The target is a NusG domain-containing protein from Myxococcia.

Target sequence: MRFLFWLTFVVGTVSFGYYKYTSYQKYQRELERPYWGSYIYKDVLKIENLRKTKKIHMTLMPGMRAHIKIETIAMGIRGVEESKQDWSVDKGQLTIFSPFAGWLKCHKTKKGLRCKRSVDIFVFRKINKKAKLELLDDD

Starting nanobody, numbered sequentially along the chain: QVQLQESGGGLVQAGGSLRLSCVASGRTFDNHIMVWFRQAPGKERKFVAAIYKGEESYAESVKGRFTISRDNAKNTVHLQMNSLKPEDTAVYYCHSYHLFSFRSYWGKGTQVTVSS

The two are predicted to dock like this:
């Protein structure tokens, strides 16, 4: 009798903890869903026949996963870096770390995301709705 | 923070040579394009040469005469300037550009004067 009451109490406590954990995960997924998709920042400058191109392609995926691709052309030289990072959203602010650009703090705009790194501003545009759905399916 | 210090400028006769140096402090050259620019009096600053991981880029006006090189052990970039012309007279600036953070840094410049 006492062992059975203790066992039911332990199982009930563990089950309630699991329920709270899964409910929190579902809540986080719904907070994330509006941000899922692909975004591009691009800046092009021409100086004396030299092209300077900065491009950040950012894909935000379910489970707080992101792919970041940075492509730069400057002084006749091209560099590309790719990384996988985590992201989060809290109270309408998206936070993501880029190994090279540092912490980005973003908010949603009509056309994409406006992100800040210290005093620097990066305006991302969201890529076509059809491509967004295809990226989510590949997960 | 990167701090850049140029040296090696001076007065030289046309057809002569100079070697400029740029020492970087604060961090390594990793993922940085190291660049030389020059600015003649009353003119805008112009690209001269760049180096990144062994890749070199030159302005057309200096190809074949100038050679950029890098010494990673000493965090130093050099510009070997041969067959100098009066039109090469300018203040030469060392410039560092991080390819992926997009941060850039400038030196204070060194004067090169080529007499005819």

All structures and binding changes here are computational predictions, with no measurement to confirm them.

## Candidate 1: I33→L

The binder's I33, in CDR1, rests against target A74 and I77. Of the two, the starting design and the I33→L variant, the variant is predicted to bind better, and it becomes the reference. Leucine keeps those contacts and adds target M75, while binder S57 gains target I77. Branching farther from the backbone probably suits this hydrophobic patch.

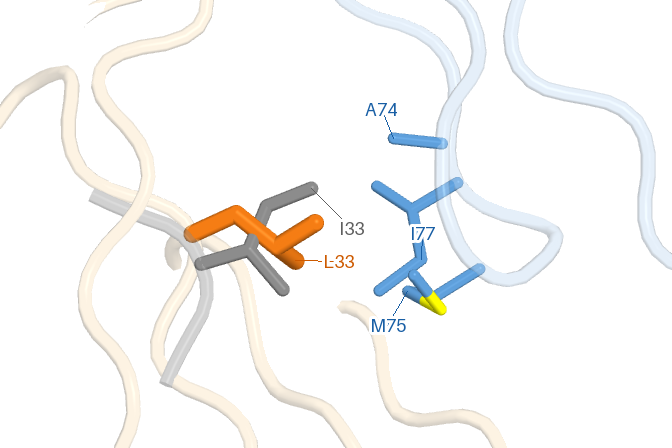
I33→L beside target A74, M75 and I77, with the old side chain gray, the new one orange and target residues blue. Throughout, dashed lines are the polar contacts of just the one model drawn; the discussion ignores those that don't recur across predictions.

## Candidate 2: L33→P + H98→L

L33 covers that patch, and H98 in CDR3 touches target F100. Against the reference, this pair likely loses heavily on binding. No reliable complex emerges. Proline may distort the backbone, but either mutation could be responsible.

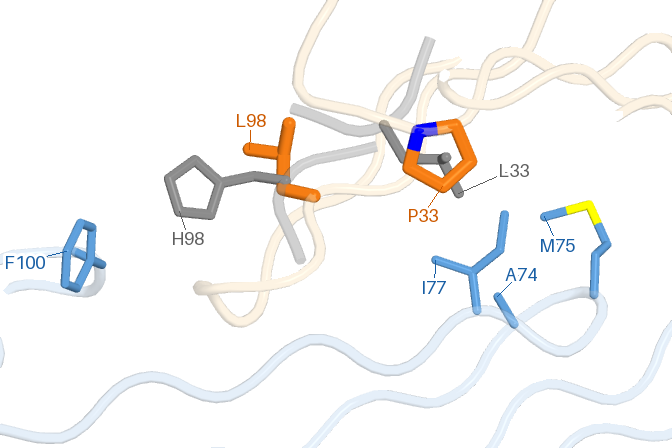
L33→P + H98→L with target A74, M75, I77 and F100.

## Candidate 3: N31→R + Y97→E

N31 in CDR1 grazes target F100, and Y97 in CDR3 lies against target K52, T72 and A74. According to the prediction, this variant binds better than the reference, so both mutations carry forward. The binder repositions, forming salt bridges from R31 to target E81 and from E97 to target K52. Charge matching plausibly outweighs the lost packing, though the credit can't be divided.

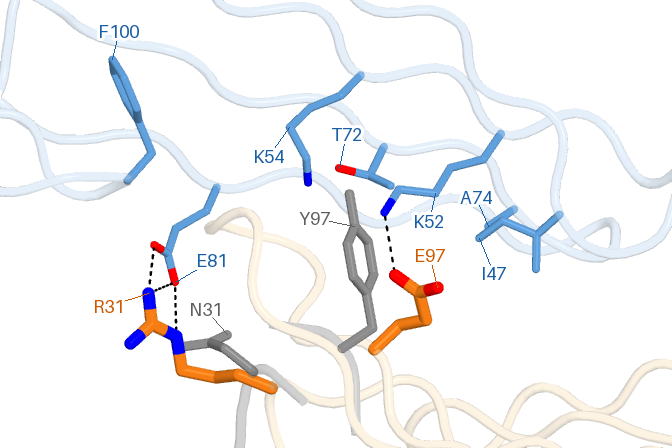
Y97→E + N31→R with target residues including K52, K54 and E81.

## Candidate 4: Y52→F + F102→I

Y52 in CDR2 contacts target I77, while F102 in CDR3 sits among target Y41, K54, I56, F100 and F122. In this variant, the binder's predicted hold is much weaker. The binder shifts, and F52 retains I77, but I102 loses Y41, K54 and I56 despite gaining A101 and a backbone hydrogen bond to target F100. Losing the broad ring at 102 is a plausible but unisolated cause.

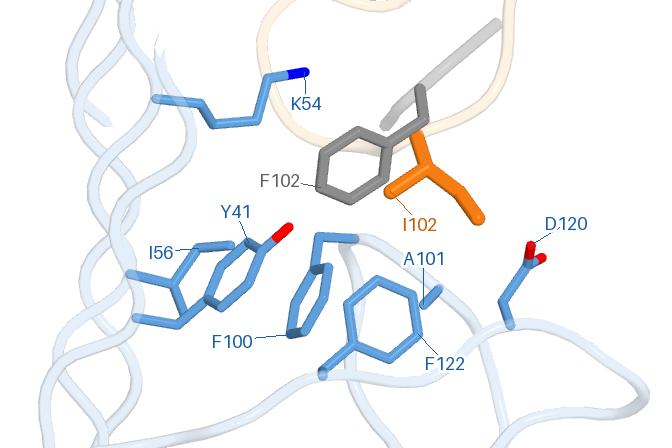
F102→I with target residues including Y41, K54, I56, F100 and F122.

## Candidate 5: L99→Y

L99 in CDR3 leans on target T72, and its backbone hydrogen-bonds to T72 and K54. Between the reference and L99→Y, the reference is by far the better predicted binder. Tyrosine adds packing with target A74 and G79 and hydrogen bonds to the backbone of A74 and I77, but loses the K54 bond. The ring may fit poorly here despite its extra contacts.

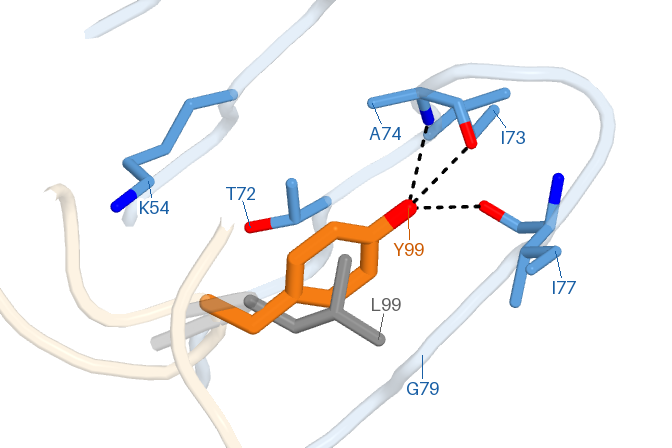
L99→Y with target K54, T72, A74, I77 and G79.

## Candidate 6: E55→K + E56→T + R103→D

In CDR2, E55 touches target I77 and E56 only brushes it, while R103 in CDR3 sits near the like-charged target R117. This trio likely loses to the reference on binding. K55 adds a hydrogen bond to the target's R78 backbone, T56 stays marginal, and D103 finds no partner. These contacts don't explain the loss.

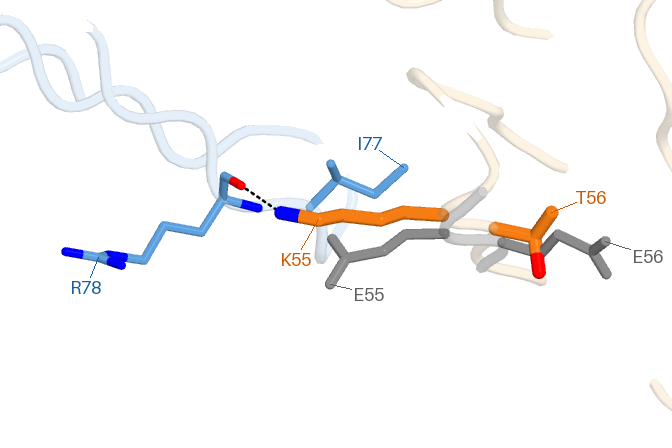
E55→K + E56→T near target I77 and R78.

## Candidate 7: F29→L + F100→L + S101→T

F29 in CDR1 has no lasting target contact. In CDR3, F100 lies against target I70, G79, V80 and E81, while S101 touches target F100 and hydrogen-bonds through its backbone to K54. The prediction has this variant binding better, making it the new reference.

L29 stays off the interface, L100 meets target I70, E81, E82, S83 and P99, and T101 also touches P99. Binder Y52 gains target G79 and a hydrogen bond to the V80 backbone. The smaller residue at 100 may let the binder settle differently, although three mutations arrive together.

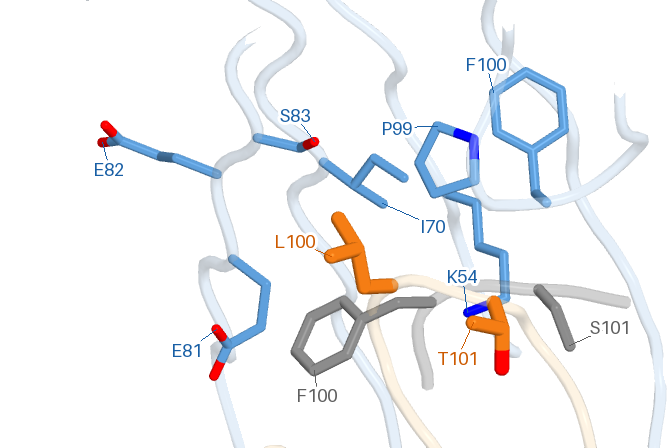
F100→L + S101→T with target residues including I70, E81, S83 and P99.

## Candidate 8: R103→E

R103 now has no consistent target partner. With R103→E, the modelled hold is essentially unchanged, and the mutation is not kept. Glutamate finds no partner either, which probably explains why reversing the charge matters little.

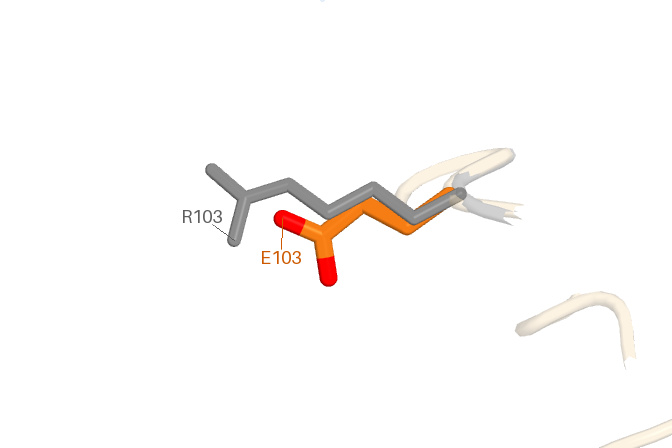
R103→E, with no target residue close enough to draw.

## Candidate 9: S104→D

S104 in CDR3 also lacks a stable target contact. Of the reference and S104→D, the reference is the better predicted binder. The variant docks differently, yet D104 still engages nothing, so local contacts offer no explanation.

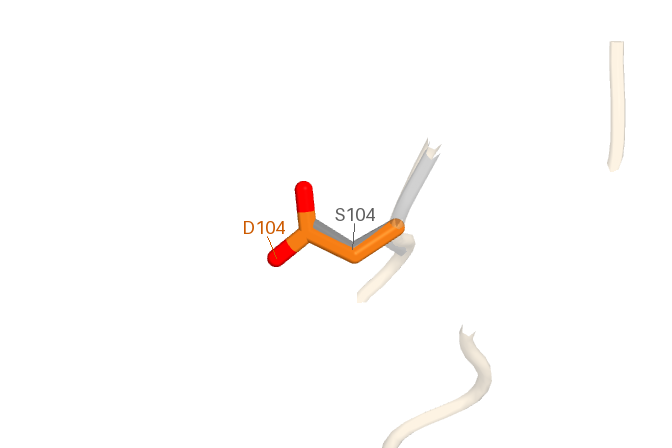
S104→D, with the old binder overlaid on the new pose and no target residue close enough to draw.

## Candidate 10: D30→S

D30 in CDR1 makes no sustained contact with the target. Against the reference, D30→S likely ties on binding and is left out. Serine only skims target E81, suggesting a peripheral position.

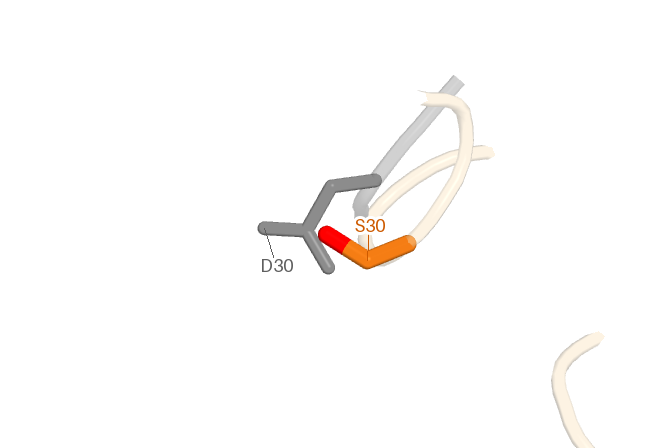
D30→S, with no target residue near enough to show.

## Candidate 11: L99→M

L99 now nestles against target T72 and G79. According to the prediction, L99→M binds worse than the reference. Methionine touches the same residues, though binder E55 loses target I77. Since tyrosine also fared poorly, leucine's compact, branched shape may matter more than hydrophobicity alone.

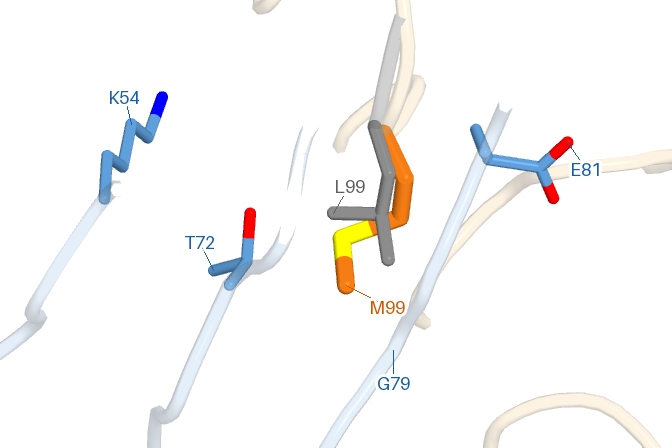
L99→M with target K54, T72, G79 and E81.

## Candidate 12: D30→S + E55→S + S104→D

Of these binder residues, only E55 steadily touches the target, at I77. The variant's predicted hold is about the same, so the reference stays. S30 skims target E81, S55 hardly reaches I77, and D104 remains unpaired. The penalty seen with S104→D alone evidently depends on context.

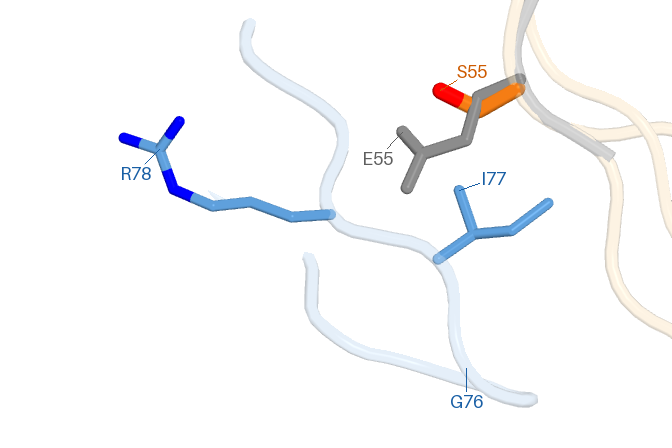
E55→S near target G76, I77 and R78.

## Candidate 13: Y52→M

Y52 lies against target I77 and G79 and hydrogen-bonds to E81 and the V80 backbone. Between the reference and Y52→M, the prediction favors the reference. The variant adopts another pose, with M52 against target M75 and I77. Methionine lacks both the ring and the hydroxyl, and losing those hydrogen bonds probably contributes.

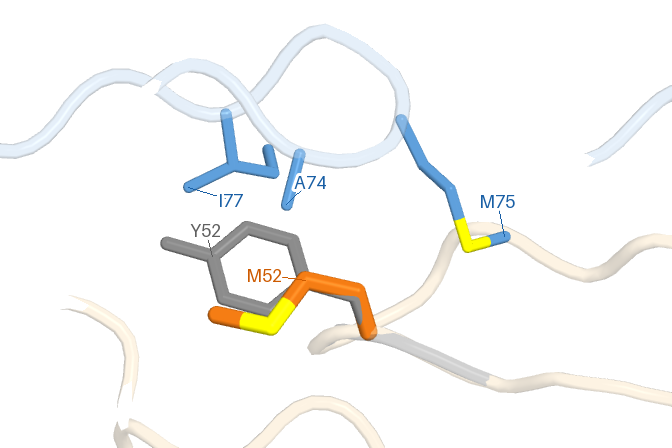
Y52→M with target A74, M75 and I77, the old binder overlaid on the new pose.

## Candidate 14: L100→F

L100 contacts target I70, E81 through S83, and P99. Against the reference, restoring phenylalanine likely loses badly on binding. The ring gives up E82, S83 and P99 for target T72, G79, V80 and F100. As the binder moves, Y52 loses its bond to target V80 and L99 leaves target G79. This single reversal suggests that leucine helps seat its neighbors and contributed to candidate 7's gain.

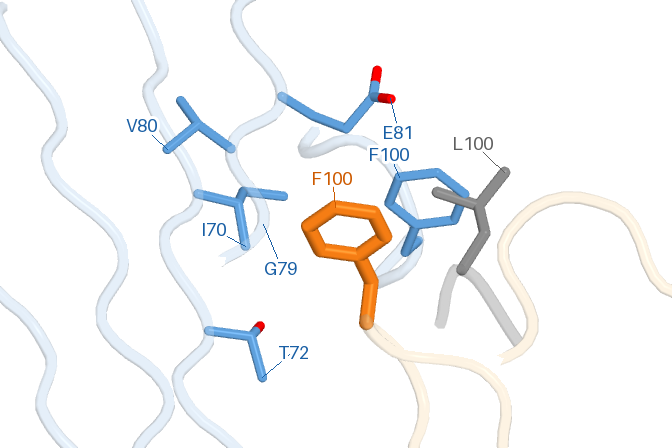
L100→F with target I70, T72, G79, V80, E81 and F100, the old binder overlaid on the new pose.

## Candidate 15: Y52→F + L100→Q + T101→K

Y52 hydrogen-bonds to target V80 and E81, L100 sits by target I70 and P99, and T101 shares P99. This variant is predicted to bind far worse than the reference. No dependable pose is found. Removing the hydroxyl, making 100 polar or adding a long charged side chain could each be costly.

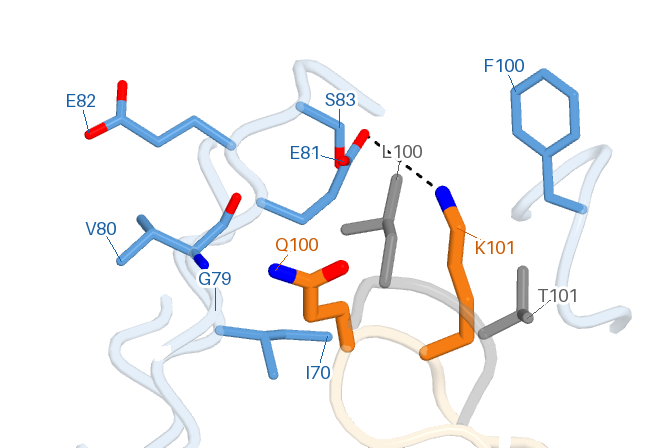
L100→Q + T101→K with target residues including I70, E81, S83 and F100.

## Candidate 16: E55→S + S104→D

E55 touches target I77, while S104 has no regular partner. The computed hold is effectively unchanged, and neither mutation is adopted. S55 only grazes I77 and D104 stays free. This matches candidate 12, suggesting that D30→S made little difference there.

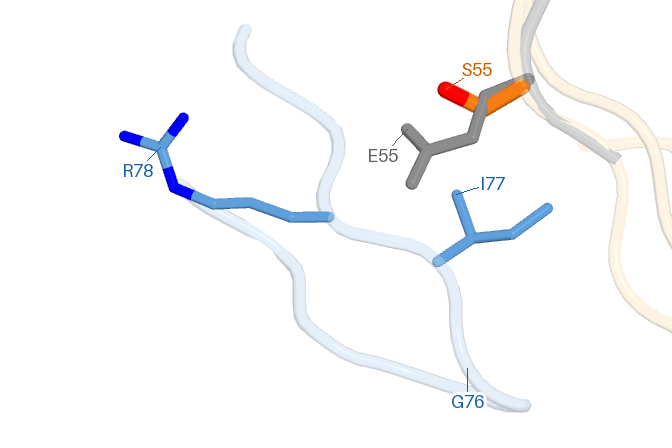
E55→S beside target G76, I77 and R78.

## Candidate 17: R31→N + S57→Y + E97→W

R31 forms a salt bridge with target E81, and E97 pairs with target K52 and K54. S57 in CDR2 touches target G76 and I77 and hydrogen-bonds to the M75 backbone. Of the two designs, the reference is much the better predicted binder. The variant yields no trustworthy complex. Lost charge pairs and crowding by large rings are both plausible causes.

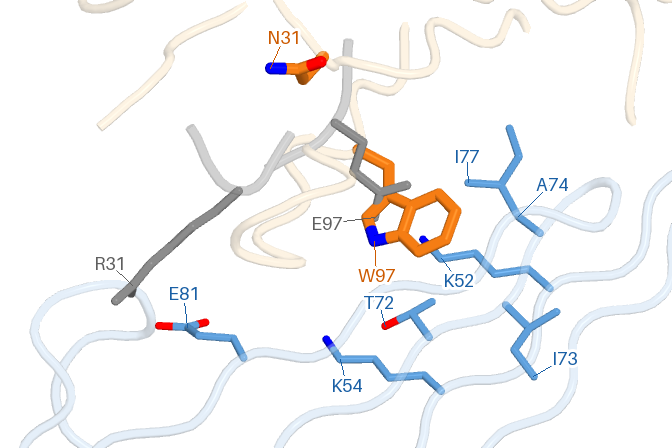
E97→W + R31→N with target residues including K52, K54, T72 and E81.

## What the predictions favor

The best design overall is candidate 7, carrying F29→L + N31→R + I33→L + Y97→E + F100→L + S101→T. It is predicted to bind far better than the start, with a confidently modelled interface.

Final sequence: QVQLQESGGGLVQAGGSLRLSCVASGRTLDRHLMVWFRQAPGKERKFVAAIYKGEESYAESVKGRFTISRDNAKNTVHLQMNSLKPEDTAVYYCHSEHLLTFRSYWGKGTQVTVSS

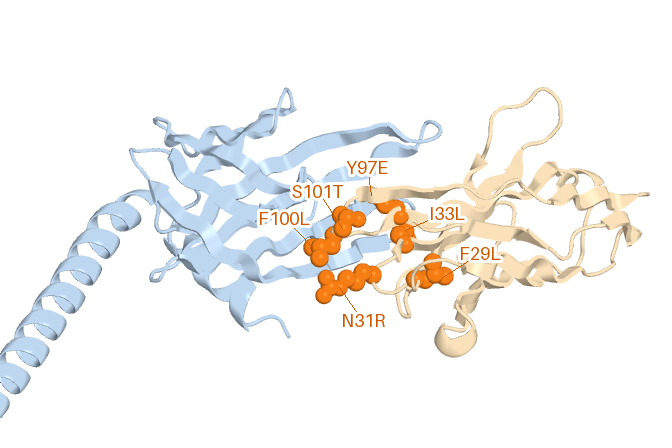
The final complex, with the target pale blue, the binder pale orange and side chains that differ from the start as orange spheres.

The predictions favor hydrophobic cover for target M75 and I77, supplied by binder L33, V35 and F47. In CDR3, they favor leucine at 99, against target T72 and G79, and at 100, against target I70 and P99. Binder F102 covers target I56 and F100 and seems worth keeping aromatic, though it was never changed alone.

The polar partners are an acid at binder 97 for target K52 and K54, and bases at binder 31 and 53 for target E81. Binder Y52 and S57 add hydrogen bonds to the target backbone.

The predictions argue against aromatic rings at binder 99 or 100 and methionine at 52 or 99. Proline at 33 and bulky residues at 57 are suspect only from combined mutations. Changes tried at 30, 55, 103 and 104 bring no predicted gain.